# Design review: a nanobody against a Rhizobiaceae STAS domain-containing protein

Target, a STAS domain-containing protein (possibly a single domain of it): MTADRKYKDVVKLPNSLVIKNMSEVHGIIHVRLTESPEITLEIPEDAEADLSFVQLVESARMDARAAGKTMRLASPATGSVLKVLKRGGFTDAQSAEDAQFWLHQEVRV

Starting nanobody: QLQLVESGGGLVQAGGSMRLSCAASRNINIVLMGWHRQAPGKQRELVAKIVNGLIDYADSVKGRFTISRDNTKNTVYLQMNSLKVEDTAVYYCAASIIGRFRWYWGQGTQVTVSS

In silico complex, binder last:
Amino acid sequence: MTADRKYKDVVKLPNSLVIKNMSEVHGIIHVRLTESPEITLEIPEDAEADLSFVQLVESARMDARAAGKTMRLASPATGSVLKVLKRGGFTDAQSAEDAQFWLHQEVRV
Amino acid sequence: QLQLVESGGGLVQAGGSMRLSCAASRNINIVLMGWHRQAPGKQRELVAKIVNGLIDYADSVKGRFTISRDNTKNTVYLQMNSLKVEDTAVYYCAASIIGRFRWYWGQGTQVTVSS
């Protein structure tokens, strides 16, 4: 695994990515985004997520962009996170930028 | 608007102690409070932070500084022991509100450590 890391400032997120834990998730992301111009979020494969997590990450993406910073995922969304994205209709009408961020999918013109 | 008011700075001899306080206005959505400092000619750096009871310190202050928070008062404290001349800086209180990824800053308080 160490030889496969190609990103600096990897932020390992907790397994609990539901509304009860959003204060902790927010703090982890905010401090790391303050410290670096680029951060990479690592979502545990078995993470439990609800819509609050997707909304928090979207807010972080917007604020990072406004500050000239880059945020990305270490891996495409899977499991619980992907289910939340699908239920919210997020996978149906995405911009190319959103598809790349969440799914690591390139959308061709 | 969130307002942060620092207190407790001043002049202290090396080896001495000082306690800083920072009170936030009435806002219960604060998820992170902490302290940063900026020495002359240097960039602002994180000193200590507390998020839901999780505490982190800069390496340069570990074992000497202690952060604590009174959530009922939205107040954070920084106890600084074994102060060094290198700790001389303007100390800024910082806070973060859930869902907003920007810092709210106090105006800062000067800490001067004399030999």
């Amino acid at each position: 695994m160490t030889a496969d890391r190609k990103y600096k400032d990897v932020v390992k997120l907790p397994n609990s990515l539901v509304i009860k834990n959003m204060s902790e998730v927010h703090g982890i992301i905010h401090v790391r985004l303050t410290e670096s111009p680029e951060i990479t979020l690592e979502i545990p494969e078995d993470a439990e997520a609800d819509l609050s997590f997707v909304q928090l990450v979207e807010s972080a993406r917007m604020d990072a962009r406004a500050a000239g910073k880059t945020m990305r995922l270490a891996s495409p969304a899977t499991g619980s996170v992907l289910k939340v994205l699908k239920r919210g209709g997020f996978t149906d009408a995405q911009s190319a930028e959103d598809a790349q961020f969440w799914l690591h999918q390139e959308v061709r013109v | 608007q969130l307002q942060l008011v620092e207190s407790g700075g001043g002049l202290v001899q090396a080896g001495g102690s000082m306690r800083l306080s920072c009170a936030a206005s009435r806002n219960i959505n604060i998820v992170l409070m902490g302290w940063h400092r900026q020495a002359p000619g240097k960039q602002r750096e994180l000193v200590a932070k507390i998020v839901n009871g999780l505490i982190d310190y800069a390496d340069s202050v570990k074992g000497r500084f202690t952060i604590s928070r009174d959530n009922t008062k939205n107040t954070v404290y920084l106890q600084m022991n074994s102060l060094k001349v290198e700790d001389t800086a303007v100390y800024y209180c910082a806070a973060s509100i859930i869902g907003r990824f920007r810092w709210y800053w106090g105006q800062g308080t000067q800490v001067t450590v004399s030999s």

The site was a largely helical surface formed by target residues Met22 to Thr34 and Leu56 to Asp63. The starting nanobody engaged it mainly through CDR3. Binder Phe101 lay between the two stretches, against target His26, Ile29, His30, Leu56, Ser59, Ala60 and Asp63, while CDR1 and CDR2 added packing along the first stretch.

All structures and outcomes were computed, not measured, with each change judged by how a prediction model scored the interface. Numbering is sequential along each chain, and every change was to the binder.

## 1. Asp56→Ile and Ile98→Gln

With Asp56→Ile in CDR2 and Ile98→Gln in CDR3, computed binding went down sharply from the starting design. Asp56 had made no stable contact, whereas Ile98 had rested on target Met22 and His26. The variant could not be placed reliably, so the loss could not be traced to either change.

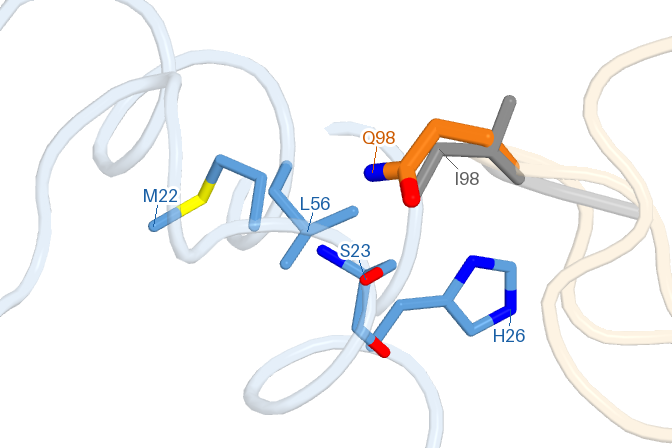
Ile98→Gln, with the old side chain in gray, the new one in orange, and target Met22, Ser23, His26 and Leu56 in blue. Here and below, any dashes link polar atoms that lie close in one sampled model; the description keeps to bonds found in a majority of the models.

## 2. Ile98→Gln and Arg100→Ser

Pairing Ile98→Gln with Arg100→Ser in CDR3 greatly reduced predicted binding. Ile98 had supplied nonpolar packing, while Arg100 had only grazed target His26, His30 and Asp63. No dependable pose emerged. Gln98 was common to both losses so far, but had not been tested alone.

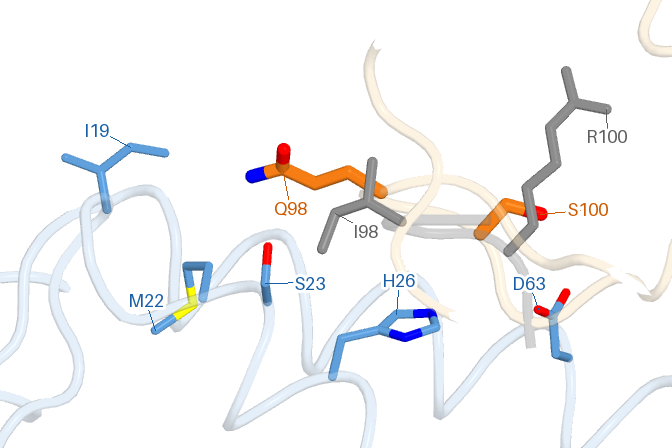
Ile98→Gln and Arg100→Ser, with target Ile19, Met22, Ser23, His26 and Asp63.

## 3. Leu32→Val and Arg100→Ser

The variant carrying Leu32→Val in CDR1 and Arg100→Ser in CDR3 underperformed the starting design in silico by a wide margin. Leu32 had brushed target Gly27 and Val31, and Arg100 was similarly peripheral. Such light contacts did not explain why the placement became uncertain. The starting design remained the current lead.

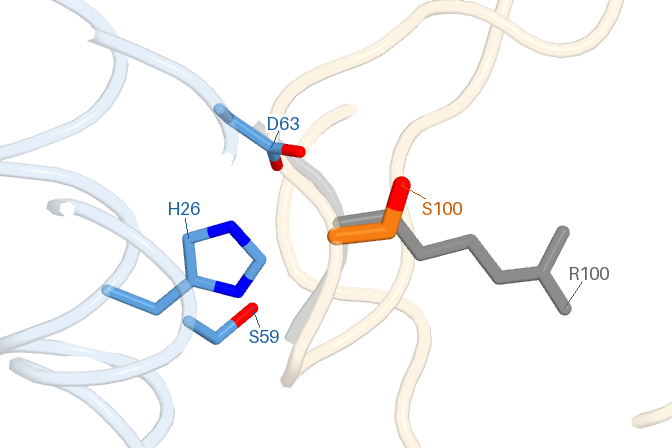
Arg100→Ser, with target His26, Ser59 and Asp63.

## 4. Leu32→Val and Asp56→Ile

Combining Leu32→Val in CDR1 with Asp56→Ile in CDR2 improved predicted binding. The shorter Val32 packed against target His30, while position 56 still had no consistent partner.

Elsewhere, binder Val51 met target Val31, binder Asn52 hydrogen-bonded to the backbone of target Ser23, and the binder's Gly99 backbone bonded to target Ser59. Binder Lys49 lost its packing with target Val31, Ile98 its packing with target His26, and Ser96 its bond to target His30. The loops appeared to have settled differently, though neither change could take sole credit. This variant became the current lead.

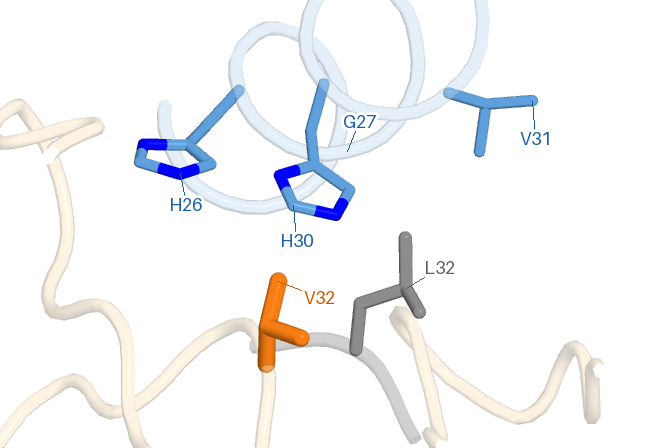
Leu32→Val, with target His26, Gly27, His30 and Val31.

## 5. Ser96→His and Arg100→Gln

The CDR3 changes Ser96→His and Arg100→Gln gave a variant far inferior by the score. Ser96 had hydrogen-bonded to target His26, and Arg100 had skimmed target His26 and Ser59. A histidine ring may not have fitted where the small hydroxyl sat, but there was no trustworthy pose to confirm this.

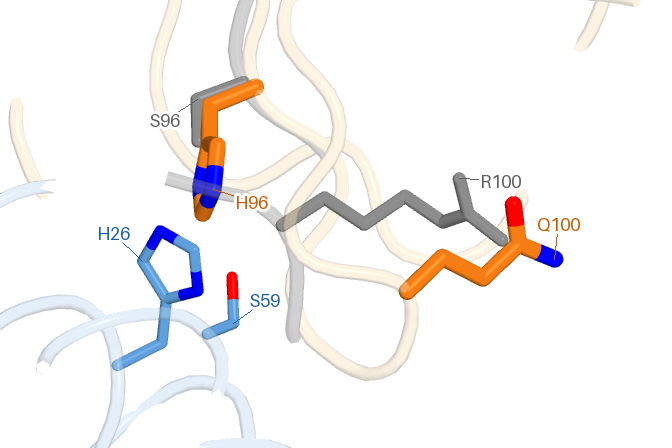
Ser96→His and Arg100→Gln laid onto the earlier design's pose, with target His26 and Ser59.

## 6. Val31→Ala and Phe101→Tyr

After Val31→Ala in CDR1 and Phe101→Tyr in CDR3, computed binding fell steeply. Binder Val31 had covered target Ser23 and His26, and Phe101 had filled a pocket lined in part by target Ile29, Leu33, Leu56 and Ala60. The variant had no clear placement. Alanine offers less packing surface and tyrosine brings a hydroxyl to nonpolar surroundings, so either could have contributed.

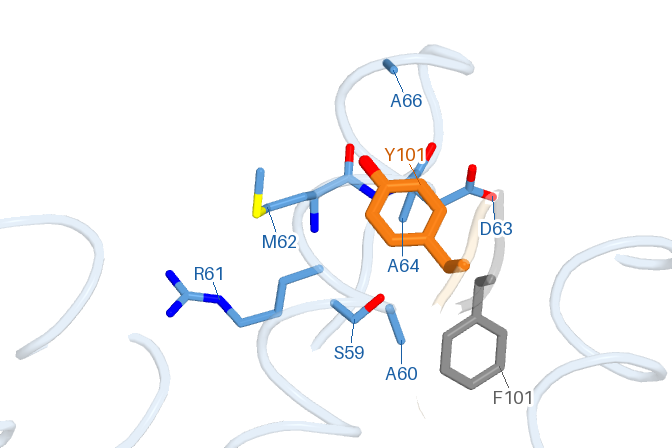
Phe101→Tyr laid onto the earlier design's pose, with target residues including Ser59, Ala60 and Asp63.

## 7. Val51→Ala and Ile56→Asp

In CDR2, Val51→Ala and the reversion Ile56→Asp reduced predicted binding severely. Val51 had sat against target Gly27, His30 and Val31, whereas Ile56 had no persistent contact. The pose became unreliable, perhaps because alanine covered too little of that patch, though the restored charge may also have mattered.

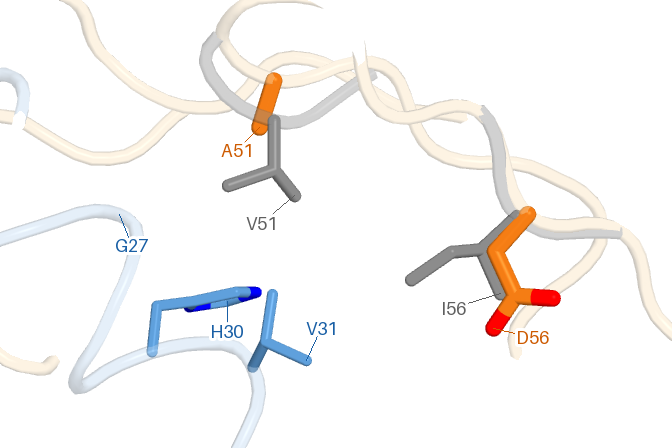
Val51→Ala and Ile56→Asp laid onto the earlier design's pose, with target Gly27, His30 and Val31.

## 8. Gly99→Ala and Phe101→Tyr

Gly99→Ala and Phe101→Tyr, both in CDR3, left predicted binding essentially unchanged. The pose shifted, however. Gly99's backbone bonds to target His26 and Ser59 gave way to Ala99 packing against target Asp63. Tyr101 kept target His30, Leu33 and Asp63, but moved away from Ile29, Leu56 and Ala60 toward Ala67 and Lys69.

New contacts, including a hydrogen bond from binder Asn52 to target His26, may have offset the packing lost at binder Val32 and Ile98. Tyrosine was thus tolerated here, in a different seat from phenylalanine. Neither change was kept.

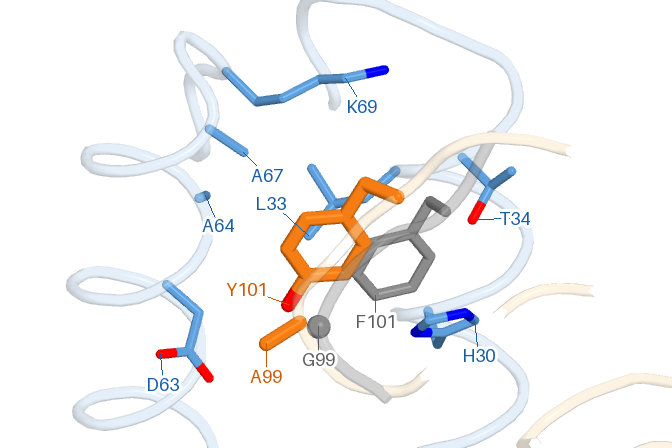
Phe101→Tyr and Gly99→Ala, with the old binder laid onto the new pose beside target His30, Leu33, Asp63, Ala67 and Lys69.

## 9. Asn52→Gly and Arg100→Ser

With Asn52→Gly in CDR2 and Arg100→Ser in CDR3, the design heavily underperformed the current lead in silico. Asn52 had bonded to the backbone of target Ser23, while Arg100 had made only glancing contact. Glycine removes the side chain and adds flexibility, a plausible cause, although no firm pose was available to separate the changes.

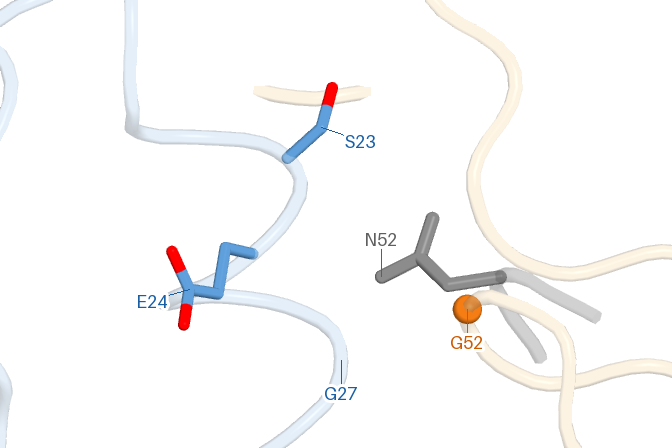
Asn52→Gly laid onto the earlier design's pose, with target Ser23, Glu24 and Gly27.

## 10. Ile28→Ser and Ile98→Gln

With Ile28→Ser in CDR1 and Ile98→Gln in CDR3, computed binding went up. Position 28 had no lasting target contact before or after. Gln98 preserved isoleucine's packing against target Met22 and Ser23, and added hydrogen bonds to both the backbone and side chain of that serine.

Glutamine's methylene groups and terminal amide seemed to suit this partly polar patch. Its poor showing in variants 1 and 2 suggested a dependence on context, such as the presence of Val32 or Ser28. Both changes joined Val32 and Ile56 in the current lead.

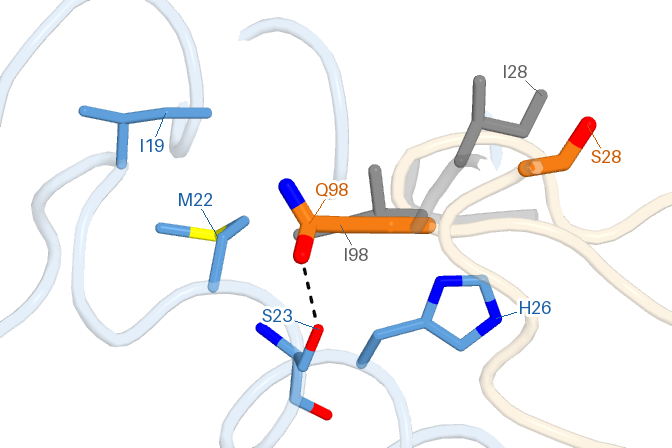
Ile98→Gln and Ile28→Ser, with target Ile19, Met22, Ser23 and His26.

## 11. Val31→Gln and Val32→Tyr

The CDR1 pair Val31→Gln and Val32→Tyr proved much inferior by the score. Binder Val31 had lain against target Ser23 and His26, and Val32 against target His30. In a different pose, Gln31 packed against and bonded to target Gln55, while Tyr32 met target Ser59 and Met62. The larger side chains probably could not fit in CDR1's former position.

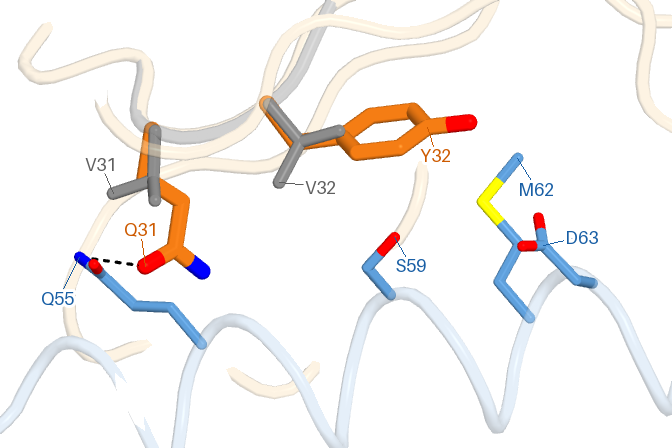
Val31→Gln and Val32→Tyr, with the old binder laid onto the new pose beside target Gln55, Ser59, Met62 and Asp63.

## 12. Val32→Pro and Asn52→Ser

Val32→Pro in CDR1 and Asn52→Ser in CDR2 brought a large drop in computed binding. The nanobody docked differently, and these positions left target His30 and Ser23. Pro32 scarcely reached target Ser59, while binder Ser52 lay against target Ser52 and Gln55, hydrogen-bonding to the latter. Proline's backbone restriction or serine's shorter reach may have disfavored the earlier arrangement.

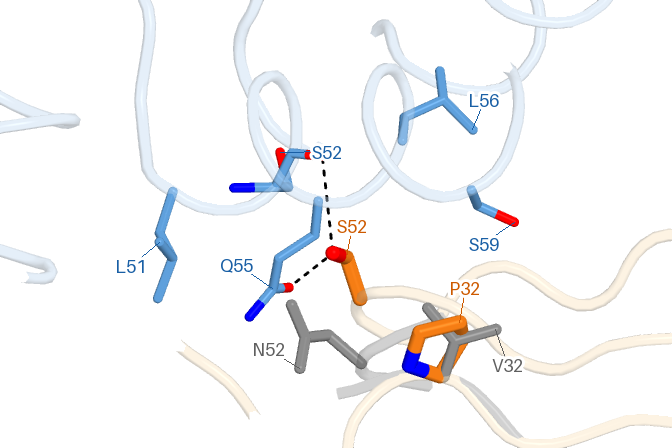
Asn52→Ser and Val32→Pro, with the old binder laid onto the new pose beside target Ser52, Gln55 and Ser59.

## 13. Val51→Pro and Gln98→Pro

Introducing Val51→Pro in CDR2 and Gln98→Pro in CDR3 strongly reduced predicted binding. Val51 had covered the patch around target Gly27, and Gln98 had engaged target Met22 and Ser23. No convincing pose remained. Proline cannot reproduce glutamine's side-chain hydrogen bonds and might have distorted either loop.

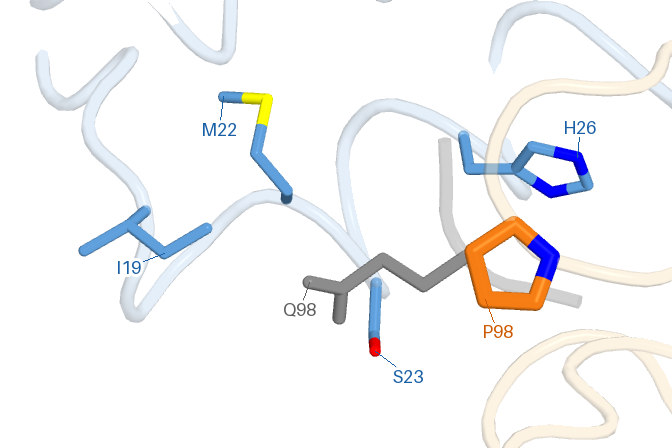
Gln98→Pro, with target Ile19, Met22, Ser23 and His26.

## 14. Val31→Trp and Ile97→His

A variant with Val31→Trp in CDR1 and Ile97→His in CDR3 underperformed badly in silico. It adopted another pose, with Trp31 on target Gln55 instead of Ser23 and His26. Ile97 had lightly touched target His26, and His97 found no regular partner. As in variant 11, extra bulk at position 31 may have displaced CDR1.

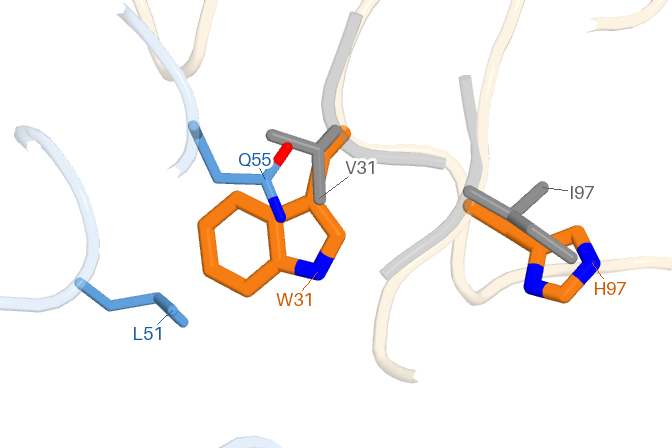
Val31→Trp and Ile97→His, with the old binder laid onto the new pose beside target Leu51 and Gln55.

## 15. Val31→Tyr and Phe101→Tyr

Val31→Tyr in CDR1 together with Phe101→Tyr in CDR3 sent computed binding far down. Binder Val31 had fitted against target Ser23 and His26, while Phe101 had occupied its pocket and made a backbone hydrogen bond to target Ser59. The new pose was indeterminate. Because Tyr101 had been tolerated in variant 8, position 31 was the likelier cause, although that tolerance may have required Ala99.

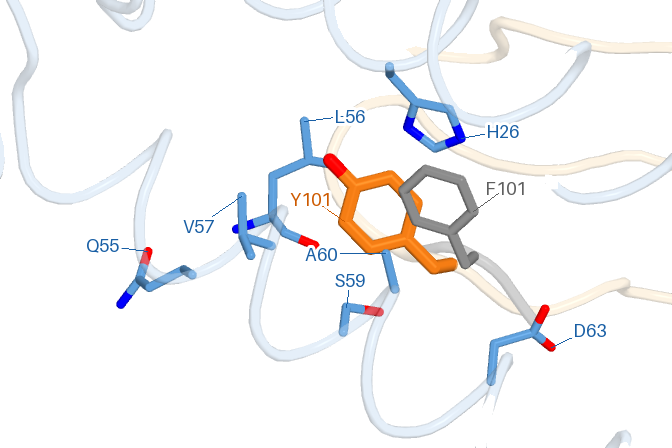
Phe101→Tyr laid onto the earlier design's pose, with target residues including His26, Leu56, Ser59, Ala60 and Asp63.

## 16. Val51→Asn and Arg100→Thr

Val51→Asn in CDR2 and Arg100→Thr in CDR3 made the design far inferior by the score. Arg100 had been marginal to the interface, whereas Val51 had packed against target Gly27, His30 and Val31. A polar amide was probably a poor substitute for valine there, but the variant could not be positioned with any certainty.

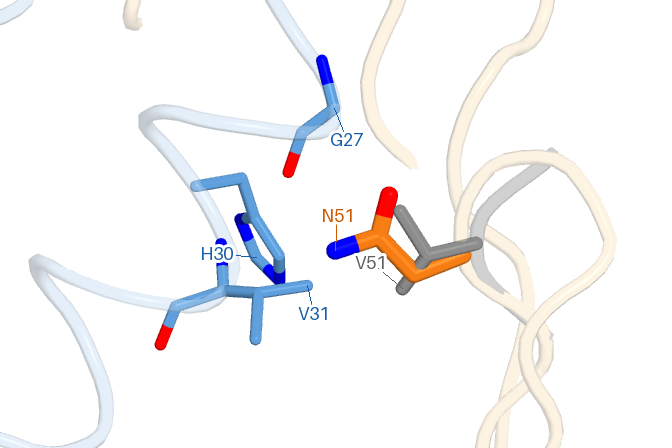
Val51→Asn laid onto the earlier design's pose, with target Gly27, His30 and Val31.

## 17. Arg100→Ser and Trp103→Lys

With Arg100→Ser and Trp103→Lys in CDR3, the variant outperformed the current lead in silico by a wide margin. Ser100 replaced arginine's faint contacts with a hydrogen bond to target Ser59. Lys103 exchanged tryptophan's packing against target His30 for a salt bridge with target Asp63.

CDR2 also gained: binder Lys49 packed against target Thr34, Leu54 met target Val31, and Asn52 bonded to the side chain of target Ser23. Binder Gln98 lost its bond to that side chain, and Ser96 its bond to target His26. Since Ser100 had featured in variants 2, 3 and 9, the gain may have depended on Lys103 or on the changes already kept. Both new changes were retained.

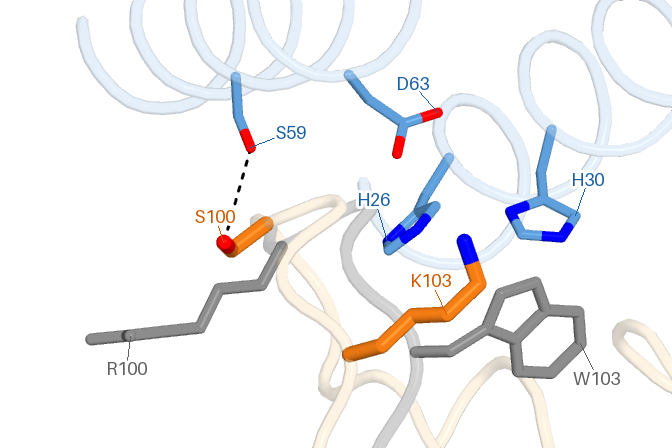
Arg100→Ser and Trp103→Lys, with target His26, His30, Ser59 and Asp63.

## The resulting design

Variant 17 was the best overall, with a confidently modelled interface and predicted binding far above the start. It carried Ile28→Ser, Leu32→Val, Asp56→Ile, Ile98→Gln, Arg100→Ser and Trp103→Lys.

Final nanobody: QLQLVESGGGLVQAGGSMRLSCAASRNSNIVVMGWHRQAPGKQRELVAKIVNGLIIYADSVKGRFTISRDNTKNTVYLQMNSLKVEDTAVYYCAASIQGSFRKYWGQGTQVTVSS

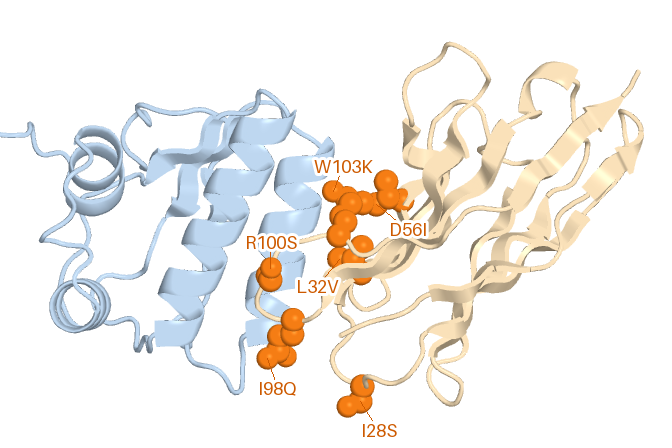
The whole final complex, with the target in pale blue, the binder in pale orange, and side chains that differ from the start as orange spheres.

## What this target wants from a binder

Changes always came in pairs, so preferences at single positions are inferences. In CDR3, the predictions favored phenylalanine at 101, seated among target Ile29, Leu33, Leu56 and Ala60, with polar contacts around it. These came from Gln98 at target Ser23, the Gly99 backbone at target His26, a small hydroxyl at 100 for target Ser59, and a positive charge at 103 for target Asp63.

In CDR1 and CDR2, the predictions favored compact valines at 31, 32 and 51 against the target helix running through Ser23 to Val31, with Asn52 bonding to target Ser23. In the final model, binder Leu54 and Ile56 added nonpolar cover over target Val31, and Lys49 bonded to target His30 and Thr34.

The predictions disfavored variants that enlarged or shrank binder Val31, replaced Val51, shortened Asn52, put tyrosine at 32 or histidine at 96, or introduced proline at contact positions. Gln98 and Ser100 each appeared in large losses before joining the best design, so one poor pairing was weak grounds for discarding a change.